# Fitting a minibinder to a RelE/ParE toxin

How can a small protein cover a greasy patch that is bordered by charges? The target, a type II toxin-antitoxin system RelE/ParE family toxin from an unclassified Rhizobium, poses that problem. Its site combines a strand with two helices, where nonpolar side chains lie among arginines and a lysine.

Target sequence: MKRIVLSADAAGYIEREKAYLMKANPRAAATTLRRLQAAFRMLAAHPNAGSPVLPLTGRRRFVEAPYVIDYRVEADAILISAIRHGRQQGTVLDFDEDDDFEVPGDS

Starting binder, 66 residues: MEIFDDADIFLSLSAFESMVVALEREDDIELFNYALEYYEYFRRNGIRLSPELRERFERLKERYLQ

Computed backbone of the complex, before any changes:
């Protein structure tokens, strides 16, 4: 079972999301943090559960709605490089932008 | 990029704090039982809570387990 390593960006996102949810609904914050923990434990046990982002780059993506987890698999670790919110609450997934260029870090 | 080796502990502590705040605002026996499981996990594994957070949860225990 691989260990989970959080980038500073991923850890910062989690802290900001917790703070946001805690303002209105601490129970939702608790539920969200537990779901992320379970997702990370699942990736540690099943490193290939997510999908490759681009061929041969080693970048993978796992969706724990409404969150998108970007990660890489190393010999002894899962490196969580970023977490972000998908646009499922807005009825359109950010991954399916229709405009001229794909822009990293959408919406 | 900084690396945090204790992701599971980080998330466990964050979730536990959120549960304590929620339980201080309204009664929820099911949520209390989850928080108690985290509390026992911290004790079993030597994970330190701040004295403030530990005291807050001990007050909740008095309310739920009397």
């Amino acid at each position: 079972m691989k260990r989970i390593v959080l980038s500073a960006d991923a850890a910062g996102y989690i802290e900001r999301e917790k703070a946001y949810l805690m303002k209105a609904n601490p129970r939702a914050a608790a539920t969200t943090l537990r779901r992320l923990q379970a997702a990370f434990r699942m990736l540690a046990a099943h490193p290939n559960a997510g999908s490759p982002v681009l061929p041969l780059t080693g970048r993978r993506r796992f969706v724990e709605a409404p969150y998108v987890i970007d990660y890489r698999v190393e010999a002894d670790a899962i490196l969580i490089s970023a977490i972000r919110h998908g646009r499922q609450q807005g009825t359109v997934l950010d991954f399916d932008e229709d405009d001229d260029f794909e822009v990293p870090g959408d919406s | 990029m900084e690396i945090f080796d204790d992701a599971d502990i980080f998330l466990s502590l964050s979730a536990f704090e959120s549960m304590v705040v929620a339980l201080e605002r309204e009664d929820d026996i099911e949520l209390f039982n989850y928080a108690l499981e985290y509390y026992e996990y911290f004790r079993r594994n030597g994970i330190r809570l701040s004295p403030e957070l530990r005291e807050r949860f001990e007050r909740l225990k008095e309310r739920y387990l009397q």

Every structure and outcome here is a computed prediction, untested by experiment. Each variant is compared with the parent sequence, the best design so far. Headings give the swaps, all of which are in the binder.

## F to L at position 10, E to Y at 17, A to D at 22, R to I at 25

Problem: In the binder's first helix, F10 rests on target L6, I14 and E15, E17 pairs with target K18, A22 meets target P26 and R27, and R25 only grazes the target. Is this variant predicted to bind better?

Solution: No, far worse. It has no reliable pose, so the failure cannot be traced to one swap.

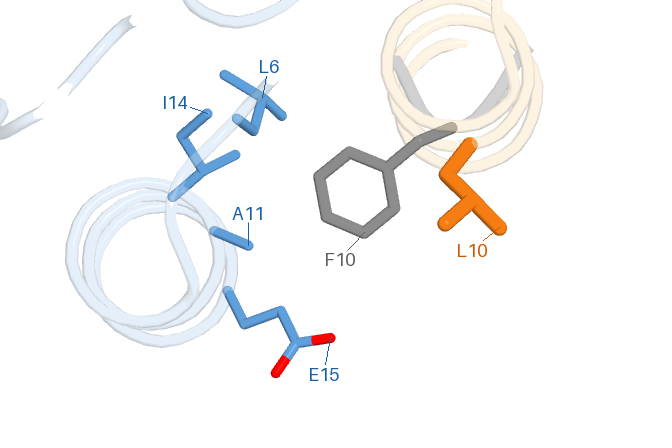
F to L at position 10, overlaid on the earlier pose near target L6, A11, I14 and E15, with the old side chain gray, the new orange and target residues blue. Each close-up shows one of several predicted models, with close polar atoms joined by dashes; the text counts only contacts that most of the models share.

## A to K at position 15

Problem: Binder A15, midway along the first helix, lies against target L33. Does lysine help, hurt or leave predicted binding unchanged?

Solution: It hurts badly, and no trustworthy pose emerges. A long, positive side chain probably suits neither the nonpolar leucine nor nearby target R34.

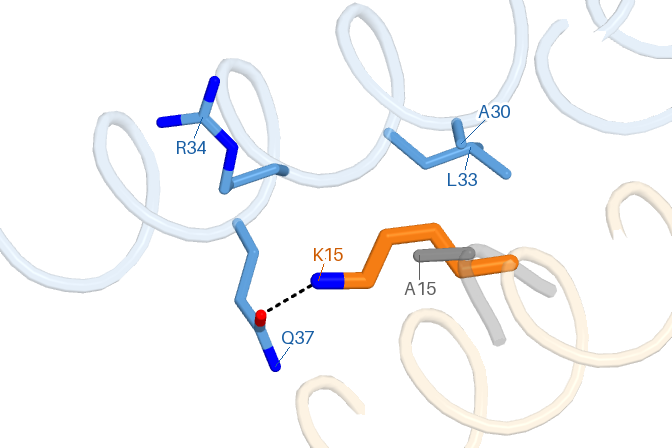
A to K at position 15, with target A30, L33, R34 and Q37.

## D to E at position 28

Problem: Binder D28, in a loop, forms a salt bridge with target R27. Does lengthening it cost any predicted binding?

Solution: No cost; predicted binding holds. E28 keeps the bridge, suggesting that either acid can reach, and binder D5 gains a backbone hydrogen bond to target R3. The parent sequence stays.

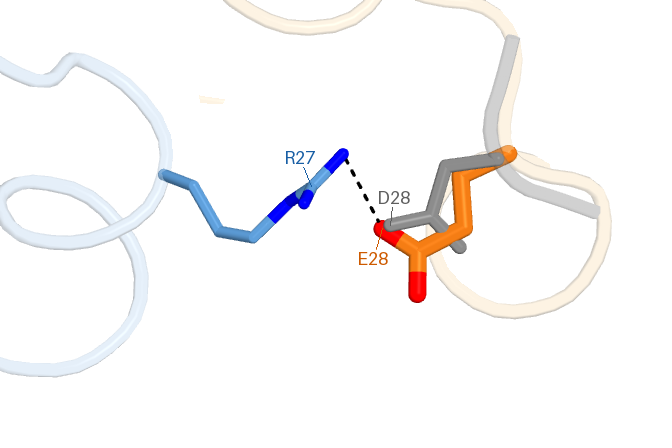
D to E at position 28, with target R27.

## E to Y at position 2, D to W at 8, L to S at 11, Y to D at 34

Problem: Binder E2 has no steady contact. D8 bonds to target Q37 and R41, L11 nestles against target I14, Q37 and F40, and Y34, on the second helix, leans on target R34. Do these swaps improve predicted binding, or are they a liability?

Solution: Neither; they are neutral and are left behind. Y2 brushes target L6, W8 rests on target Q37 and R41, S11 hydrogen-bonds to target Q37, and D34 forms a salt bridge with target R34. These contacts may offset the lost ones.

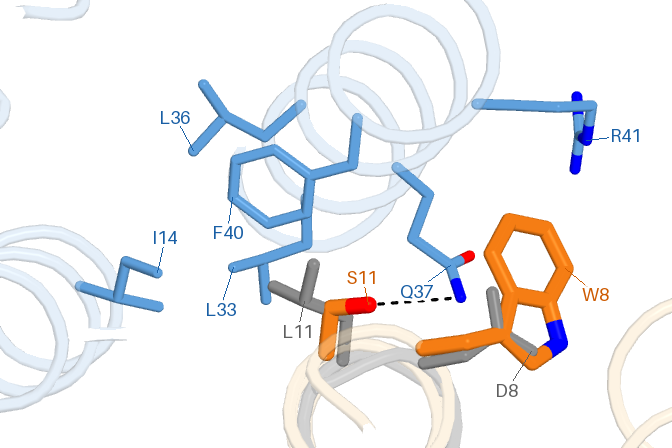
L to S at position 11 and D to W at 8, with target I14, L33, L36, Q37, F40 and R41.

## D to W at position 5

Problem: Binder D5, in a short strand, scarcely reaches target R3 and I4. Would dropping this variant mean missing a better predicted binder?

Solution: Yes, keep it; it is predicted to bind better and becomes the parent sequence. W5 covers target L6 and A11, and backbone hydrogen bonds now join binder W5 to target L6 and binder A7 to target I4. A nonpolar side chain seems to help the strands pair.

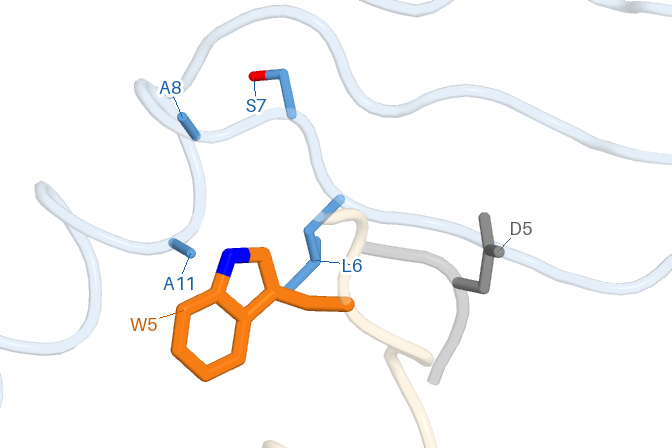
D to W at position 5, with the old binder overlaid on the new pose near target L6, S7, A8 and A11.

## L to I at position 31

Problem: Binder L31, on the second helix, makes glancing contact with target R27. Is isoleucine predicted to bind better or worse?

Solution: Better, and it is carried forward. I31 sits against target R27, and binder M19 gains contact with target A30, although binder L11 loses target L33. The different branching may fit the arginine's hydrocarbon stem more closely.

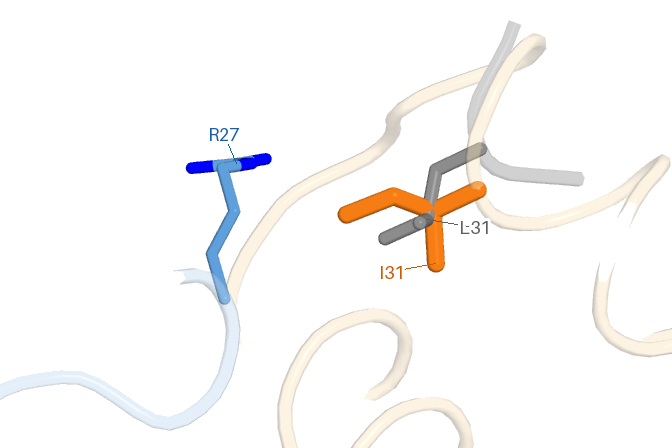
L to I at position 31, with target R27.

## F to Y at position 10

Problem: Binder F10 now touches target L6, A11, I14 and E15. Is predicted binding better with a hydroxyl on its ring?

Solution: No, worse. Y10 hydrogen-bonds to target E15 but loses target A11, while binder Y38 loses its bond to target R34. The new bond apparently fails to repay disturbing a largely nonpolar spot.

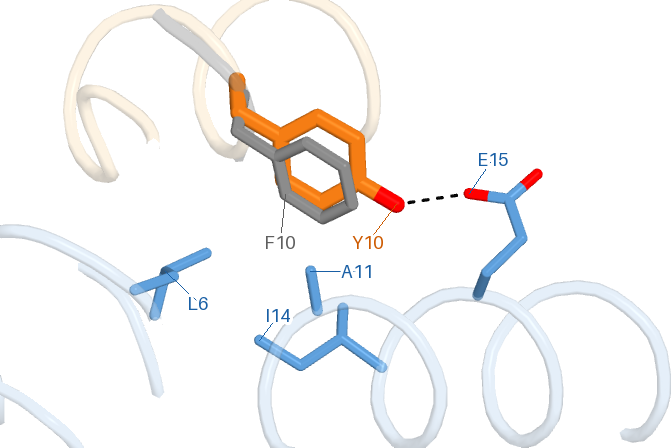
F to Y at position 10, with target L6, A11, I14 and E15.

## A to H at position 15

Problem: Binder A15 still faces target L33. How would you rate histidine's predicted effect: helpful, harmful or neutral?

Solution: Very harmful, with no dependable pose. Like lysine, histidine is both larger and more polar than alanine, and either property could be responsible.

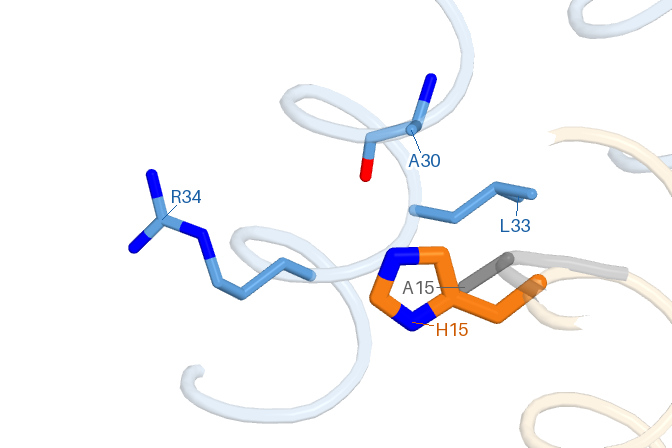
A to H at position 15, with target A30, L33 and R34.

## F to Y at position 4

Problem: Binder F4, in the strand, lies across target V5, S7 and L79. Does tyrosine cost any predicted binding?

Solution: No, predicted binding holds, and the parent sequence stays. Y4 keeps those contacts and adds target L6, so there seems to be room for a hydroxyl here.

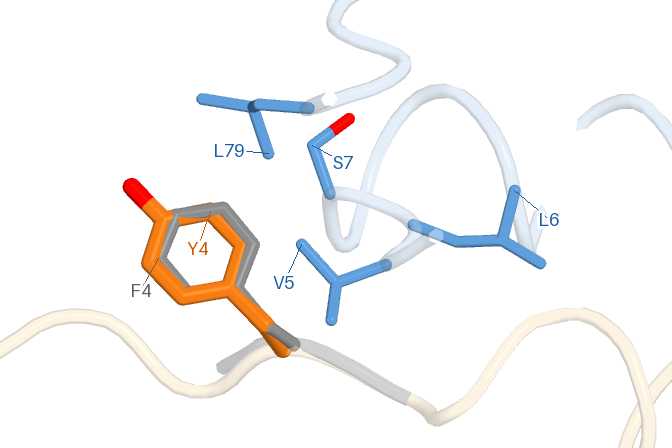
F to Y at position 4, with target V5, L6, S7 and L79.

## E to D at position 2, D to M at 6, F to Y at 10, A to P at 22

Problem: Binder E2 is free, D6 skims target R3 and I4, F10 occupies its nonpolar spot, and A22 meets target P26 and R27. Is this set a predicted improvement or a liability?

Solution: A severe liability, with no reliable pose. Y10 is already unfavorable alone, and proline may distort the helix, but their shares are unknown.

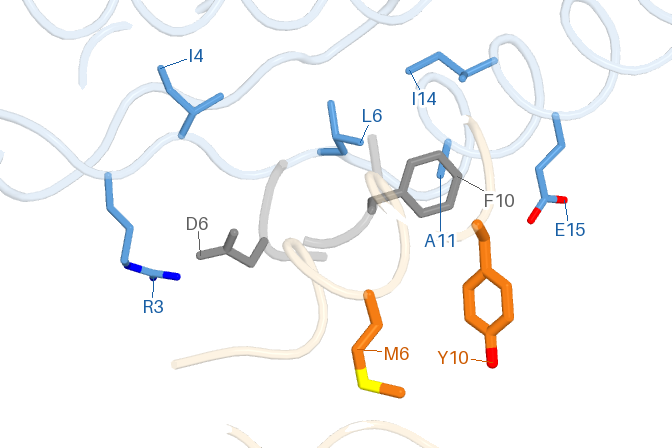
F to Y at position 10 and D to M at 6, overlaid on the earlier pose near target R3, I4, L6, A11, I14 and E15.

## W to L at position 5, A to Y at 7, D to H at 8, I to W at 31

Problem: Binder W5 and A7 pair with the target's strand, A7 also touching target F40. D8 bonds to target Q37 and R41, and I31 meets target R27. Would discarding this variant mean missing a better predicted binder?

Solution: No, drop it; predicted binding declines sharply. L5 keeps its backbone bond and W31 reaches more of the target. However, Y7 loses target I4 and F40, and H8 loses the salt bridge. Crowding at position 7 is one plausible cause.

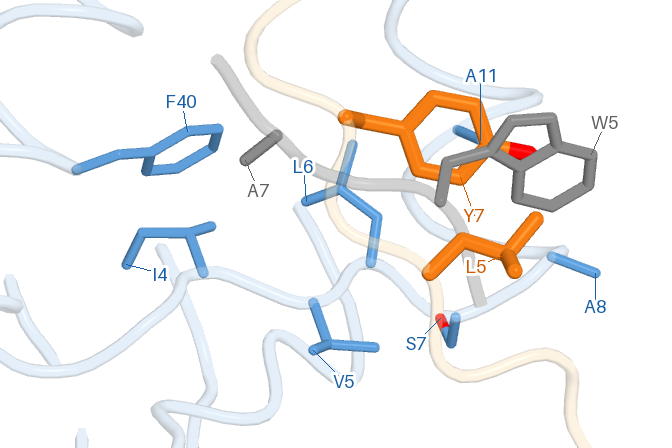
A to Y at position 7 and W to L at 5, with target I4, V5, L6, S7, A8, A11 and F40.

## D to A at position 8, S to A at 14, S to P at 18, Y to K at 34

Problem: Binder D8 holds target Q37 and R41, S14 touches target L33, S18 touches target A29 and A30, and Y34 leans on target R34. Is predicted binding better or worse than the parent sequence's?

Solution: Neither; about the same, so nothing is kept. The new alanines make only faint contact, and K34 puts a like charge beside target R34. P18 adds contacts with target K18 and M22, which may compensate.

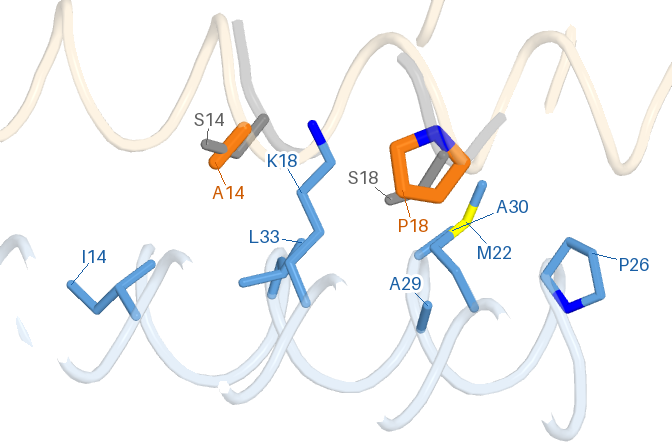
S to P at position 18 and S to A at 14, with target I14, K18, M22, P26, A29, A30 and L33.

## S to N at position 14

Problem: Binder S14, on the first helix, touches target L33. Is the binder predicted to bind better with asparagine?

Solution: Yes, better, giving a new parent sequence. N14 keeps that contact and hydrogen-bonds to target K18, while binder L11 regains target L33. The amide probably reaches a lysine that serine is too short to engage.

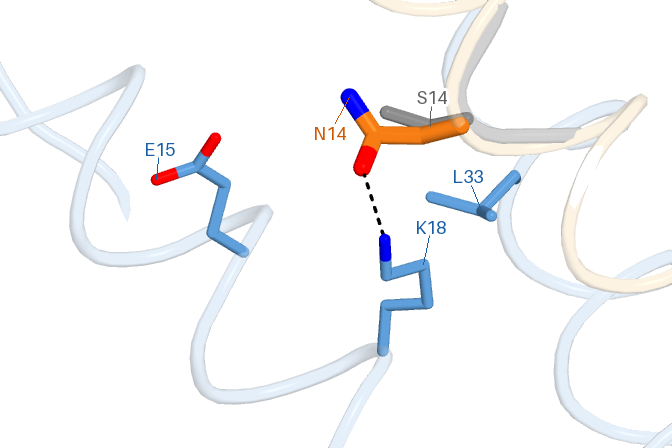
S to N at position 14, with target E15, K18 and L33.

## F to Q at position 4, F to Y at 10, L to F at 11, R to H at 25

Problem: Binder F4 covers the target's strand, F10 sits beside target I14, L11 contacts target I14, L33, L36, Q37 and F40, and R25 rests on target P26. Are these swaps predicted to help, hurt or be neutral?

Solution: They hurt greatly, leaving no credible pose. Three nonpolar contact residues change at once, and no single swap can be blamed.

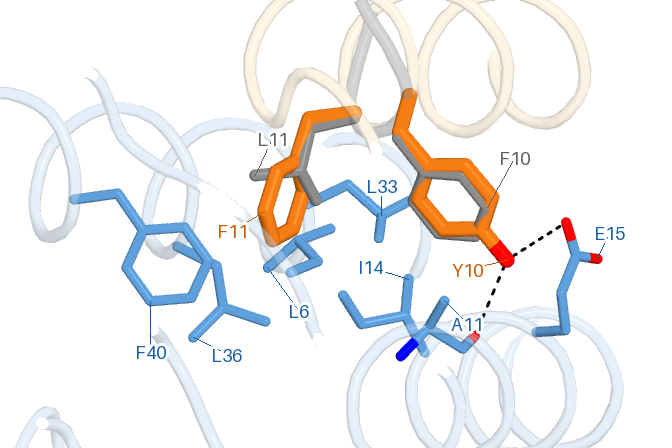
L to F at position 11 and F to Y at 10, with target L6, A11, I14, E15, L33, L36 and F40.

## F to Y at position 4, W to V at 5, A to I at 15, S to A at 18

Problem: Binder F4 covers target V5, S7 and L79, and W5 spans target L6, S7, A8 and A11. A15 meets target L33, and S18 meets target A29 and A30. Do these swaps cost any predicted binding?

Solution: No, predicted binding rises, and all four are carried forward. Y4 retains target V5 and L79, and the smaller V5 of the binder preserves the backbone bond to target L6. I15 reaches target L33, R34 and Q37, while A18 touches target M22 and A30. Credit belongs to the group, but position 15 evidently accepts a larger side chain when it is nonpolar and branched.

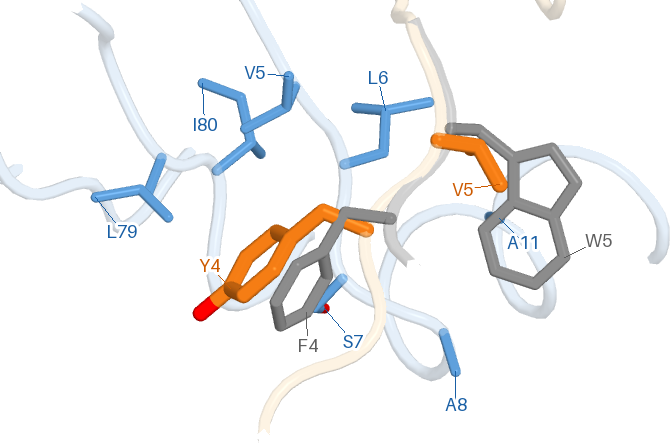
W to V at position 5 and F to Y at 4, with target V5, L6, S7, A8, A11, L79 and I80.

## I to F at position 3, Y to F at 4, I to A at 15, I to L at 31

Problem: Binder I3 brushes target L6, S7 and A8, and Y4 covers target V5 and L79. I15 spans target L33, R34 and Q37, and I31 meets target R27. Is this a predicted improvement or a liability?

Solution: A liability. F3 gains a backbone bond to target A8 and F4 adds target S7, but A15 keeps only target L33 and L31 hardly reaches target R27. Binder M19 and Y38 also lose contacts, so looser helix packing is the likely cost.

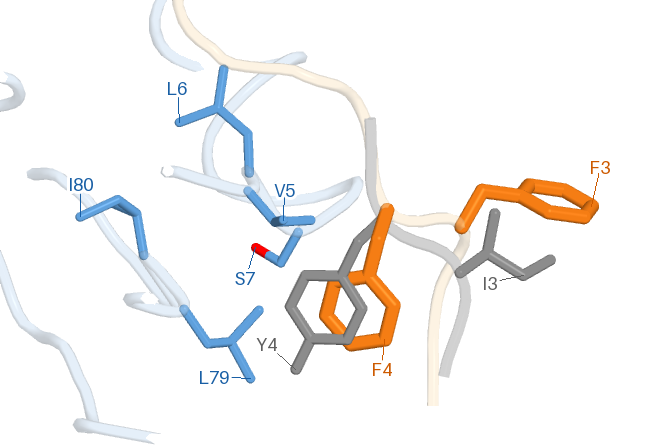
Y to F at position 4 and I to F at 3, with target V5, L6, S7, L79 and I80.

## E to D at position 52

Problem: Binder E52, on the third helix, has no lasting target contact. Would skipping this variant mean missing a better predicted binder?

Solution: No, it is predicted to bind about the same and is not kept. D52 also stays clear of the target, which probably explains the indifference.

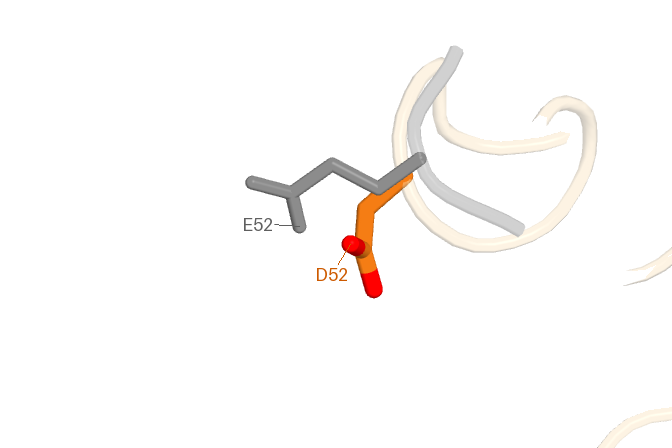
E to D at position 52, with no target residue close enough to draw.

## I to T at position 3, Y to L at 4, D to S at 8, A to K at 22

Problem: Binder I3 skims the target's strand, Y4 covers target V5 and L79, D8 bonds to target Q37 and R41, and A22 touches target P26. Is predicted binding better or worse?

Solution: Worse than the parent sequence's. T3 remains marginal, L4 loses target L79, S8 gives up the polar bonds, and K22 brings positive charge against target R27. Binder V5 also stops packing against target L6. Several losses may add up.

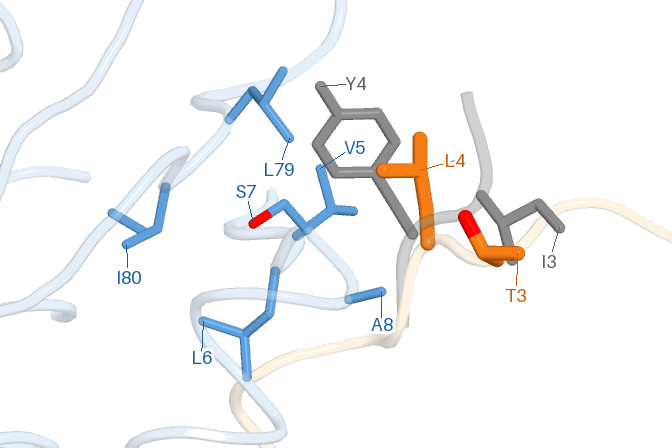
Y to L at position 4 and I to T at 3, with target V5, L6, S7, A8, L79 and I80.

## What this target wants

The best design differs from the start by Y4, V5, N14, I15, A18 and I31. It is predicted to bind far better, with a confidently modelled interface.

Final binder: MEIYVDADIFLSLNIFEAMVVALEREDDIEIFNYALEYYEYFRRNGIRLSPELRERFERLKERYLQ

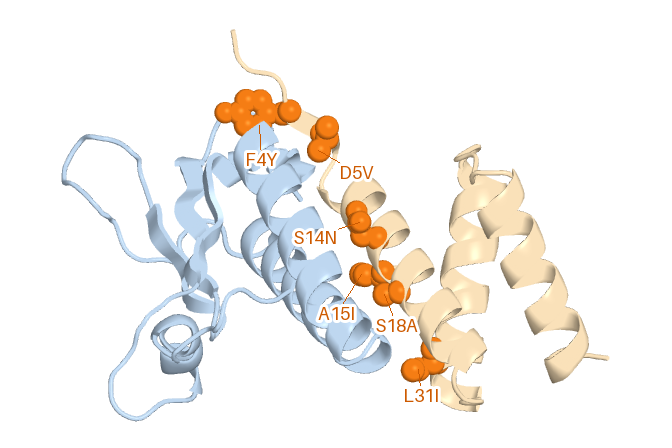
The whole final complex, with the target pale blue, the binder pale orange and the side chains that differ from the start as orange spheres.

The predictions favor a binder that pairs its backbone with target I4 and L6, using a nonpolar residue at position 5 and alanine at 7, beside an aromatic ring at 4. Along the first helix, they favor nonpolar F10, L11, I15 and A18 against the patch formed by target L6, I14, M22, L33 and F40. On the second helix, isoleucine at 31 suits target R27 better than leucine.

Around that core, the predictions favor asparagine at 14 to bond with target K18. Binder D8, E17 and D28 pair with target R41, K18 and R27, although some combinations lose D8 without a net cost.

They argue against lysine or histidine at 15 and tyrosine at 10 and, less certainly because the swaps come in groups, against bulk at 7 or a smaller, nonaromatic residue at 4.